The target is an acyltransferase from Chloroflexota.

Target sequence: MCATEVKIGARCMISWNCSIFDSIGHRMWLERSGEAEVEAPITIGDDVWIGPYSIIMKGVTIGENSIIGAGSVVRRDVPPNSLVYGNPARRAGTVVRWER

Starting minibinder sequence: LPNQLAMLVLQKINDFFEAKGYDKQIKLKQKIENGIIYLNAKIKVKDKDGKKVSKKERKKSAKQLKKLLKYDGVKYKIKVEN

The predicted pose of the binder on its target:
Amino acid sequence: MCATEVKIGARCMISWNCSIFDSIGHRMWLERSGEAEVEAPITIGDDVWIGPYSIIMKGVTIGENSIIGAGSVVRRDVPPNSLVYGNPARRAGTVVRWER
Amino acid sequence: LPNQLAMLVLQKINDFFEAKGYDKQIKLKQKIENGIIYLNAKIKVKDKDGKKVSKKERKKSAKQLKKLLKYDGVKYKIKVEN
């Protein structure tokens, strides 16, 4: 019953101690009814940097070229080219590019 | 603990291919049934020039990843593809 799907694009950096969480609940609306074993997937685009200690809620899409600041709780989709930070994560700027 | 496991596995797979200089896209599915965690990872790879990685190297990488990812109570299925 407890199923999670995560897709991650190319050239991402995932820092330590990140996790997936469903702090609200117990249910998510599935796009395909009848798929009771699959919850909404997390989708992470290309060139995303996820800072340490971040929590990503199920069903969130993180757009390409975005940075998730350390310790963030990402409860909503993150548009491309966005720096977000905090709990809840809020947009703090625009990312042009980043390097390891 | 299972919520952290998916991200930890993603991190280790990502770092593994980053160290090889490969681009990769990872699709990770986690299911929990009868107290057993099942992790299915499908990884599409390209070398640093954007070209396909040989079947031999893809199979070698899958073997190496299975050794790297060895948590008790977890059953892995790891497939490295183009």
């Amino acid at each position: 019953m407890c199923a999670t799907e995560v897709k991650i694009g190319a050239r991402c950096m995932i820092s330590w101690n990140c996790s997936i969480f469903d702090s609200i609940g117990h249910r998510m609306w599935l796009e395909r009814s009848g798929e009771a074993e699959v919850e909404a997937p997390i989708t992470i685009g290309d060139d995303v940097w996820i800072g340490p200690y971040s929590i990503i809620m199920k069903g969130v899409t993180i757009g390409e070229n975005s940075i998730i600041g350390a310790g963030s709780v990402v409860r909503r989709d993150v548009p491309p080219n966005s720096l977000v930070y905090g709990n809840p994560a809020r947009r703090a700027g625009t990312v042009v590019r980043w390097e390891r | 603990l299972p919520n952290q496991l998916a991200m930890l596995v993603l991190q280790k797979i990502n770092d593994f291919f980053e160290a090889k200089g490969y681009d990769k896209q990872i699709k990770l599915k986690q299911k929990i049934e009868n107290g057993i965690i099942y992790l299915n990872a499908k990884i599409k790879v390209k070398d640093k020039d954007g070209k396909k990685v040989s079947k031999k190297e893809r199979k070698k990488s899958a073997k190496q990843l299975k050794k790297l990812l060895k948590y008790d109570g977890v059953k892995y299925k790891i497939k490295v593809e183009n």

All structures and binding outcomes here were predicted by computation, not measured.

## Step 1: L1S and Q25E

Weaker binding than the starting design's was computed for the binder mutations L1S and Q25E. Leu1, in a loop, had made no lasting contact, while the strand residue Gln25 had grazed the target's Ile8 and Gly9. The variant could not be placed reliably, so the start remained the reference, the best design so far.

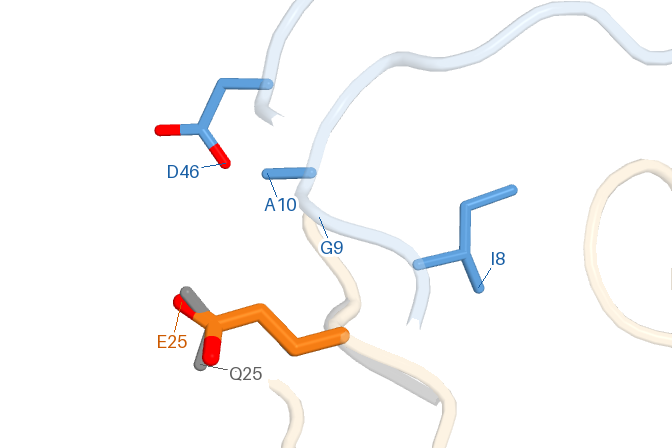
Q25E near the target's Ile8, Gly9 and Asp46, with the old side chain gray, the new one orange and target residues blue. Each close-up shows one of several predicted models, with close polar atoms joined by dashes; the discussion ignores those that don't recur across predictions.

## Step 2: L1S

With L1S alone, the binder was predicted to engage the target about as strongly as the reference did. Serine, like leucine, found no stable partner, and it was not kept. This points to Q25E as the likely problem in step 1.

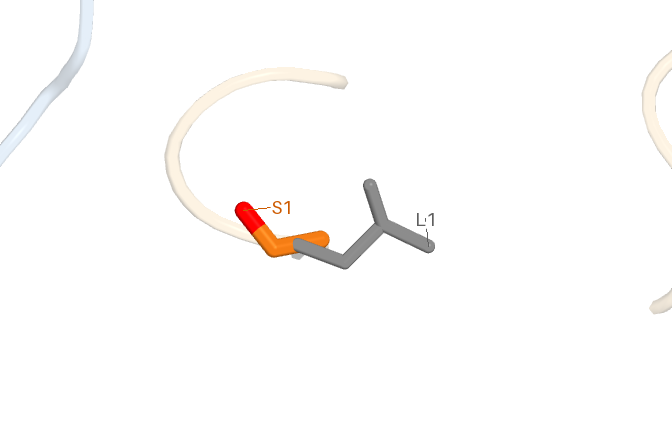
L1S, with no target residue close enough to draw.

## Step 3: E18Y and Y22L

Following E18Y and Y22L, predicted affinity increased. On the binder's first helix, Glu18 had formed a salt bridge with the target's Arg100. Tyr18 gave up the charge pairing but still lay against that arginine, whose flat, positive end can suit an aromatic ring. Loop position 22 had no regular contact before or after, though its contribution cannot be excluded. Both mutations entered the reference.

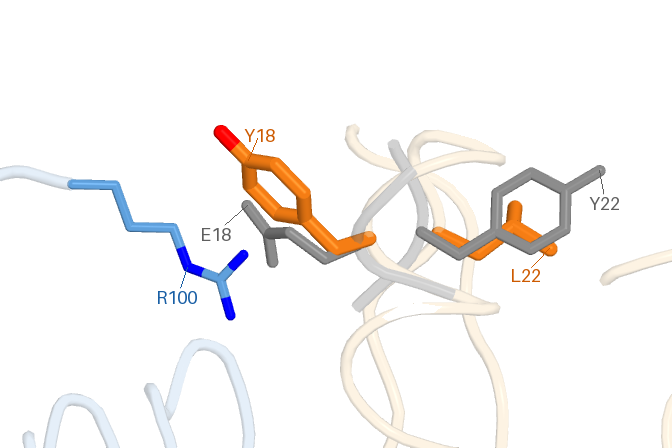
E18Y and Y22L, with the target's Arg100.

## Step 4: M7A and Q30N

The short version for M7A with Q30N: likely worse binding. The binder's Met7 had reached from the helix to the target's Cys18, Ser19 and Ile20, and Gln30 had paired its strand backbone with the target's Thr4. No dependable arrangement emerged for the variant. Alanine probably left space unfilled, but neither mutation was tested alone.

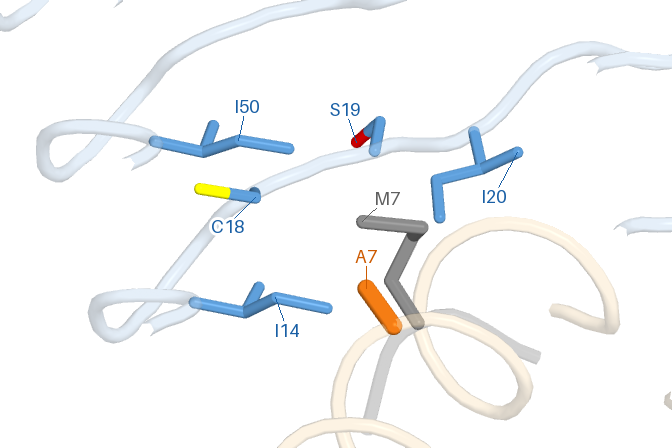
M7A beside the target's Cys18, Ser19 and Ile20.

## Step 5: M7Y and Y18W

The M7Y and Y18W variant's predicted affinity fell sharply, and its position on the target was uncertain. Both mutations enlarged helix side chains already in contact. A rigid tyrosine may not fit where flexible methionine met the target's Cys18 to Ile20, or tryptophan may sit poorly against its Arg100.

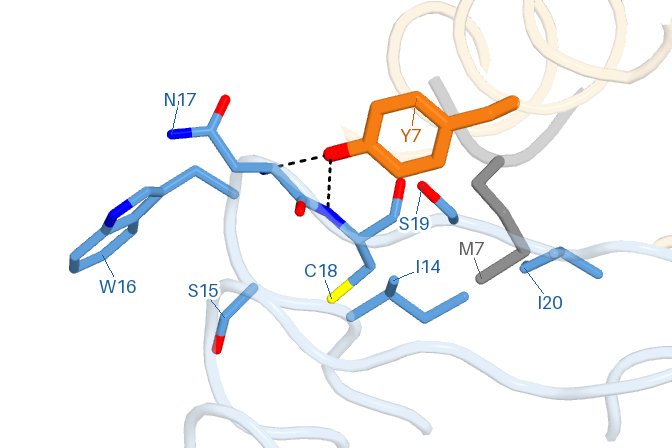
M7Y along the target's Ile14 to Ile20.

## Step 6: I26F

For I26F, the computed result was weaker binding. Like Ile26, the binder's Phe26 shared a backbone hydrogen bond with the target's Ile8 and rested against it, so the contacts do not explain the loss. Perhaps the smaller, branched isoleucine fitted better between the paired strands.

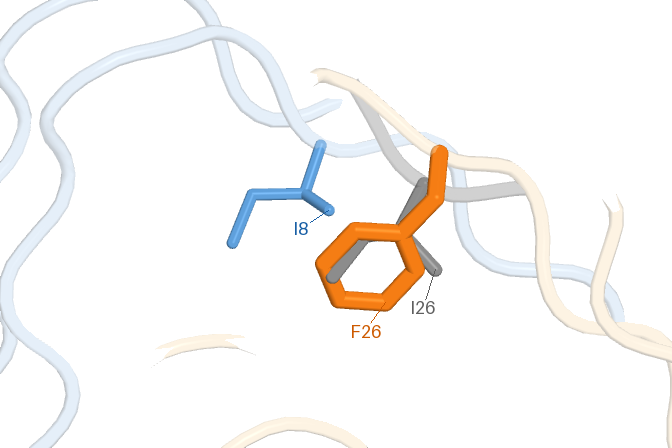
I26F next to the target's Ile8.

## Step 7: M7D and Q11L

The M7D and Q11L variant was predicted to engage the target far less strongly than the reference did, and it had no trustworthy placement. The binder's helical Gln11 had hydrogen-bonded to the backbone of the target's Ile14 and leaned on both Ile14 and Trp16. A leucine side chain cannot make that bond, while Asp7 put a charge where methionine had covered a partly nonpolar surface. Either could have been costly.

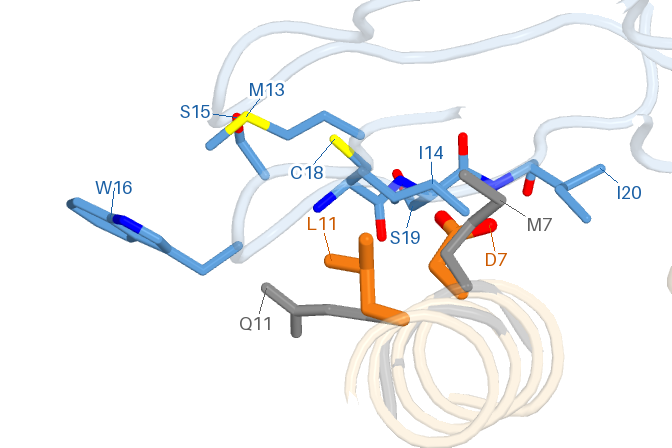
M7D and Q11L, laid onto the earlier design's pose, near the target's Ile14, Trp16 and Ile20.

## Step 8: Q11D and E33V

After Q11D and E33V, expected affinity dropped far below the reference's. The binder's Glu33, on the strand, had contacted the target's Met1, and aspartate at binder position 11 may have been too short to preserve glutamine's contacts. Without a reliable model of the complex, the cause stayed open.

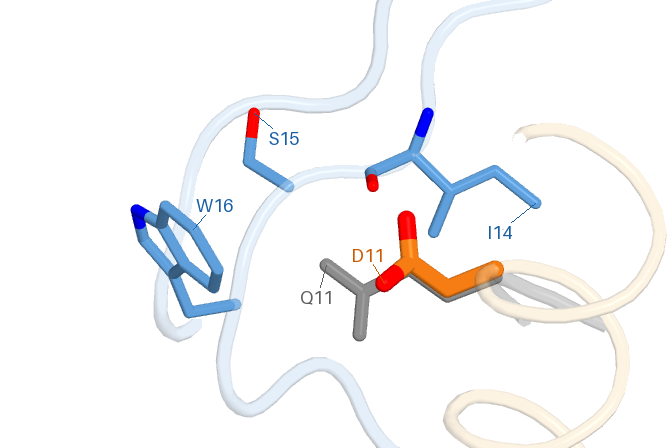
Q11D beside the target's Ile14, Ser15 and Trp16.

## Step 9: A6Y and Y18F

In brief, A6Y with Y18F likely made binding much worse. The binder's helical Ala6 had only brushed the target's Ile20, and there may have been no room for tyrosine. Phe18 retained the ring that had met the target's Arg100 but lacked its hydroxyl. The variant's own contacts could not be established.

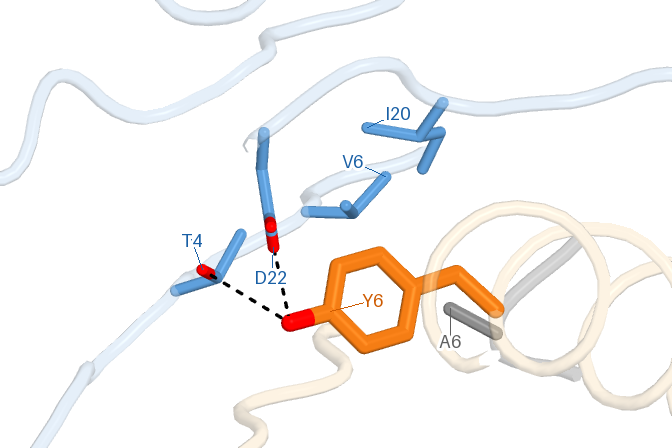
A6Y near the target's Val6, Ile20 and Asp22.

## Step 10: K31E

The K31E variant's predicted affinity was roughly maintained. On the binder's strand, Lys31 had skimmed the target's Cys2, whereas Glu31 settled against its Ala3. Charge seemed to matter little here, and the mutation was not carried forward.

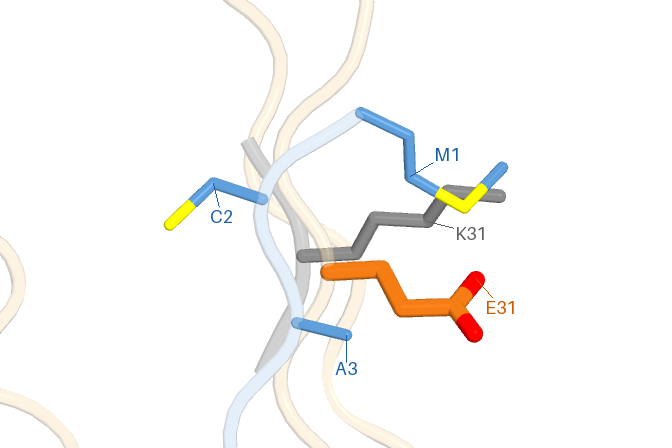
K31E with the target's Met1, Cys2 and Ala3.

## Step 11: Q4E and L28E

Computation gave weaker binding for Q4E with L28E, and no clear bound arrangement. The binder's Gln4 had lightly met the target's Cys18 and Ser19, and Leu28 had paired backbones with the target's Val6. Glutamate can make the same backbone bond, but it favors strands less than leucine and may have unsettled the pairing. Q4E could also have contributed.

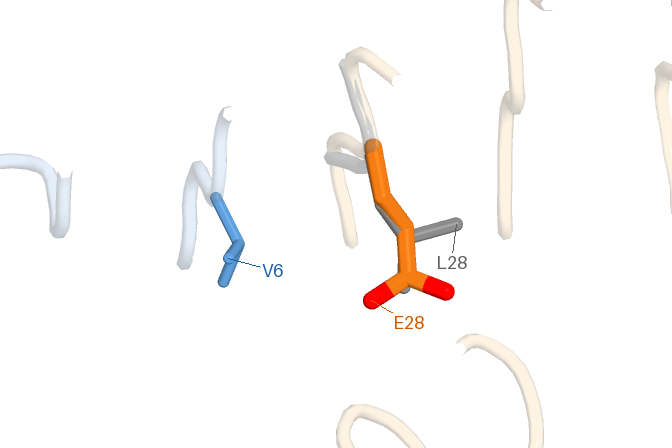
L28E opposite the target's Val6.

## Step 12: Y18P and Q25M

With Y18P and Q25M, the modelled binder engaged the target less strongly than the reference did. Tyr18 had lain against the target's Arg100 and Gln25 against its Gly9, but their replacements could not be located with confidence. Proline tends to disrupt helices, a plausible cause that was not isolated.

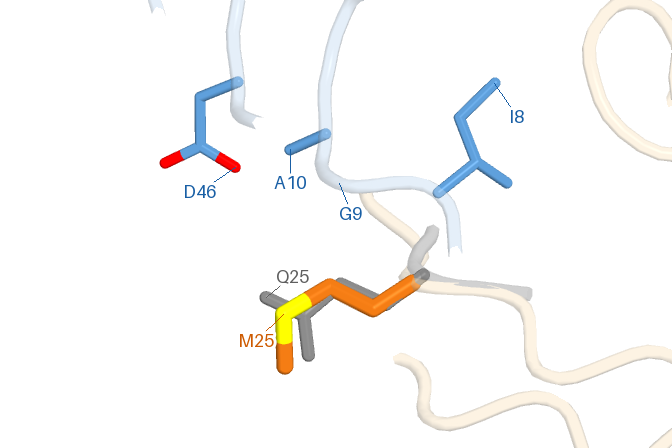
Q25M near the target's Ile8, Gly9 and Ala10.

## Step 13: Q11R

Following Q11R, predicted affinity rose above the reference's. The binder's new Arg11 lost glutamine's hydrogen bond to the target's Ile14, but it lay along Ser15 as well as Ile14 and Trp16. The binder's Gln4 also gained contact with the target's Ser19. Broader coverage by the long side chain apparently outweighed the lost bond, and Q11R joined the reference.

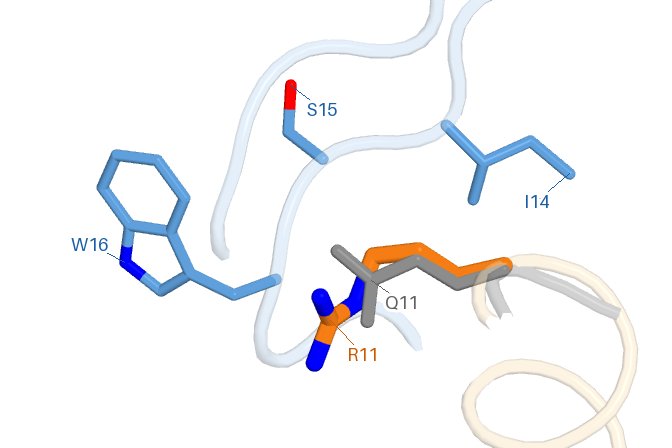
Q11R alongside the target's Ile14, Ser15 and Trp16.

## Step 14: Q4D and R11K

The upshot for Q4D with R11K: likely worse binding. Locally, little looked amiss. Asp4 hydrogen-bonded to the target's Ser19, and Lys11 kept arginine's partners while bonding to the target's Ile14 backbone. Elsewhere, the binder's Ile32 gained a backbone bond with the target's Cys2, but the binder's Asn3 lost its own with the target's Ile20. That loss may have mattered more than the gains.

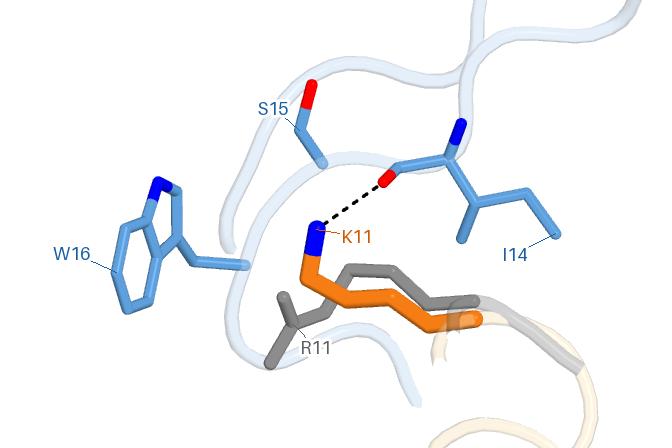
R11K against the target's Ile14, Ser15 and Trp16.

## Step 15: Y18A and K29H

The Y18A and K29H variant's computed affinity decreased. Ala18 scarcely reached the target's Arg100, and His29, like the lysine before it, made only glancing contact around the target's Thr4 and Glu5. The binder's Ile32 again bonded to the target's Cys2, while Gln4 lost its contact with the target's Ser19. Removing the tyrosine ring is a plausible, though unproven, explanation.

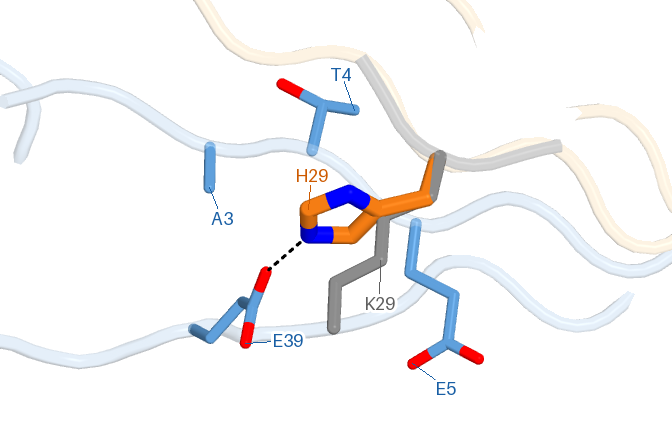
K29H near the target's Ala3, Thr4 and Glu5.

## Step 16: Q4Y and K24A

Much tighter binding was computed for Q4Y with K24A. Near the start of the binder's helix, Tyr4 spread across the target's Asn17, Cys18 and Ser19, where glutamine had rested only on Ser19. On the strand, Ala24 no longer grazed the target's Arg11 and Cys12, and neighboring Asp23 gained contact with the target's Ala10. The broad ring may have helped, as may removing a positive lysine near a target arginine. Both mutations were kept.

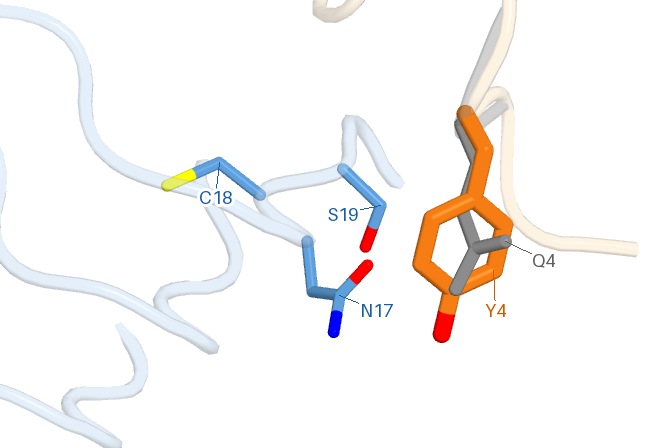
Q4Y beside the target's Asn17, Cys18 and Ser19.

## What the predictions favor

The best design came from step 16. It carried Q4Y, Q11R, E18Y, Y22L and K24A, and was predicted to bind far better than the start, with a confidently modelled interface.

Final sequence: LPNYLAMLVLRKINDFFYAKGLDAQIKLKQKIENGIIYLNAKIKVKDKDGKKVSKKERKKSAKQLKKLLKYDGVKYKIKVEN

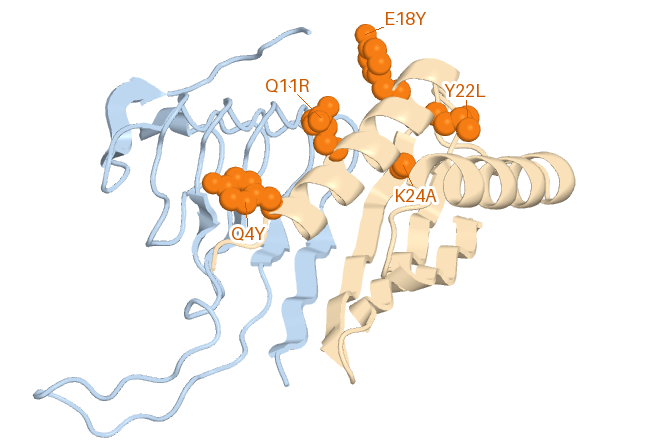
The final complex, with the target pale blue, the binder pale orange and side chains that differ from the start as orange spheres.

The predictions favor a binder that grips this target with a strand and a helix. Along the strand, Ile26, Leu28 and Gln30 paired backbones with the target's Ile8, Val6 and Thr4, with isoleucine preferred over phenylalanine at 26. Complementary charges accompanied the pairing: Asp23 met the target's Arg11, and Lys27 its Glu5.

On the helix, they favor side chains that cover the target's surface: an aromatic Tyr4 over its Asn17 to Ser19, a flexible, nonpolar Met7 over its Cys18 to Ile20, and a long Arg11 over its Ile14 to Trp16. The binder's aromatic Tyr18 and acidic Asp15 shared the target's Arg100, while the binder's Asn3 and Asn14 hydrogen-bonded to the target backbone at Ile20 and Cys12. Of the retained mutations, only Q11R was tested alone.

The predictions argue against replacing Met7, adding bulk at binder position 6, shortening Arg11, swapping out Tyr18, or placing acids at binder positions 4, 7, 11, 25 and 28. These cautions come from paired mutations, so each remains tentative.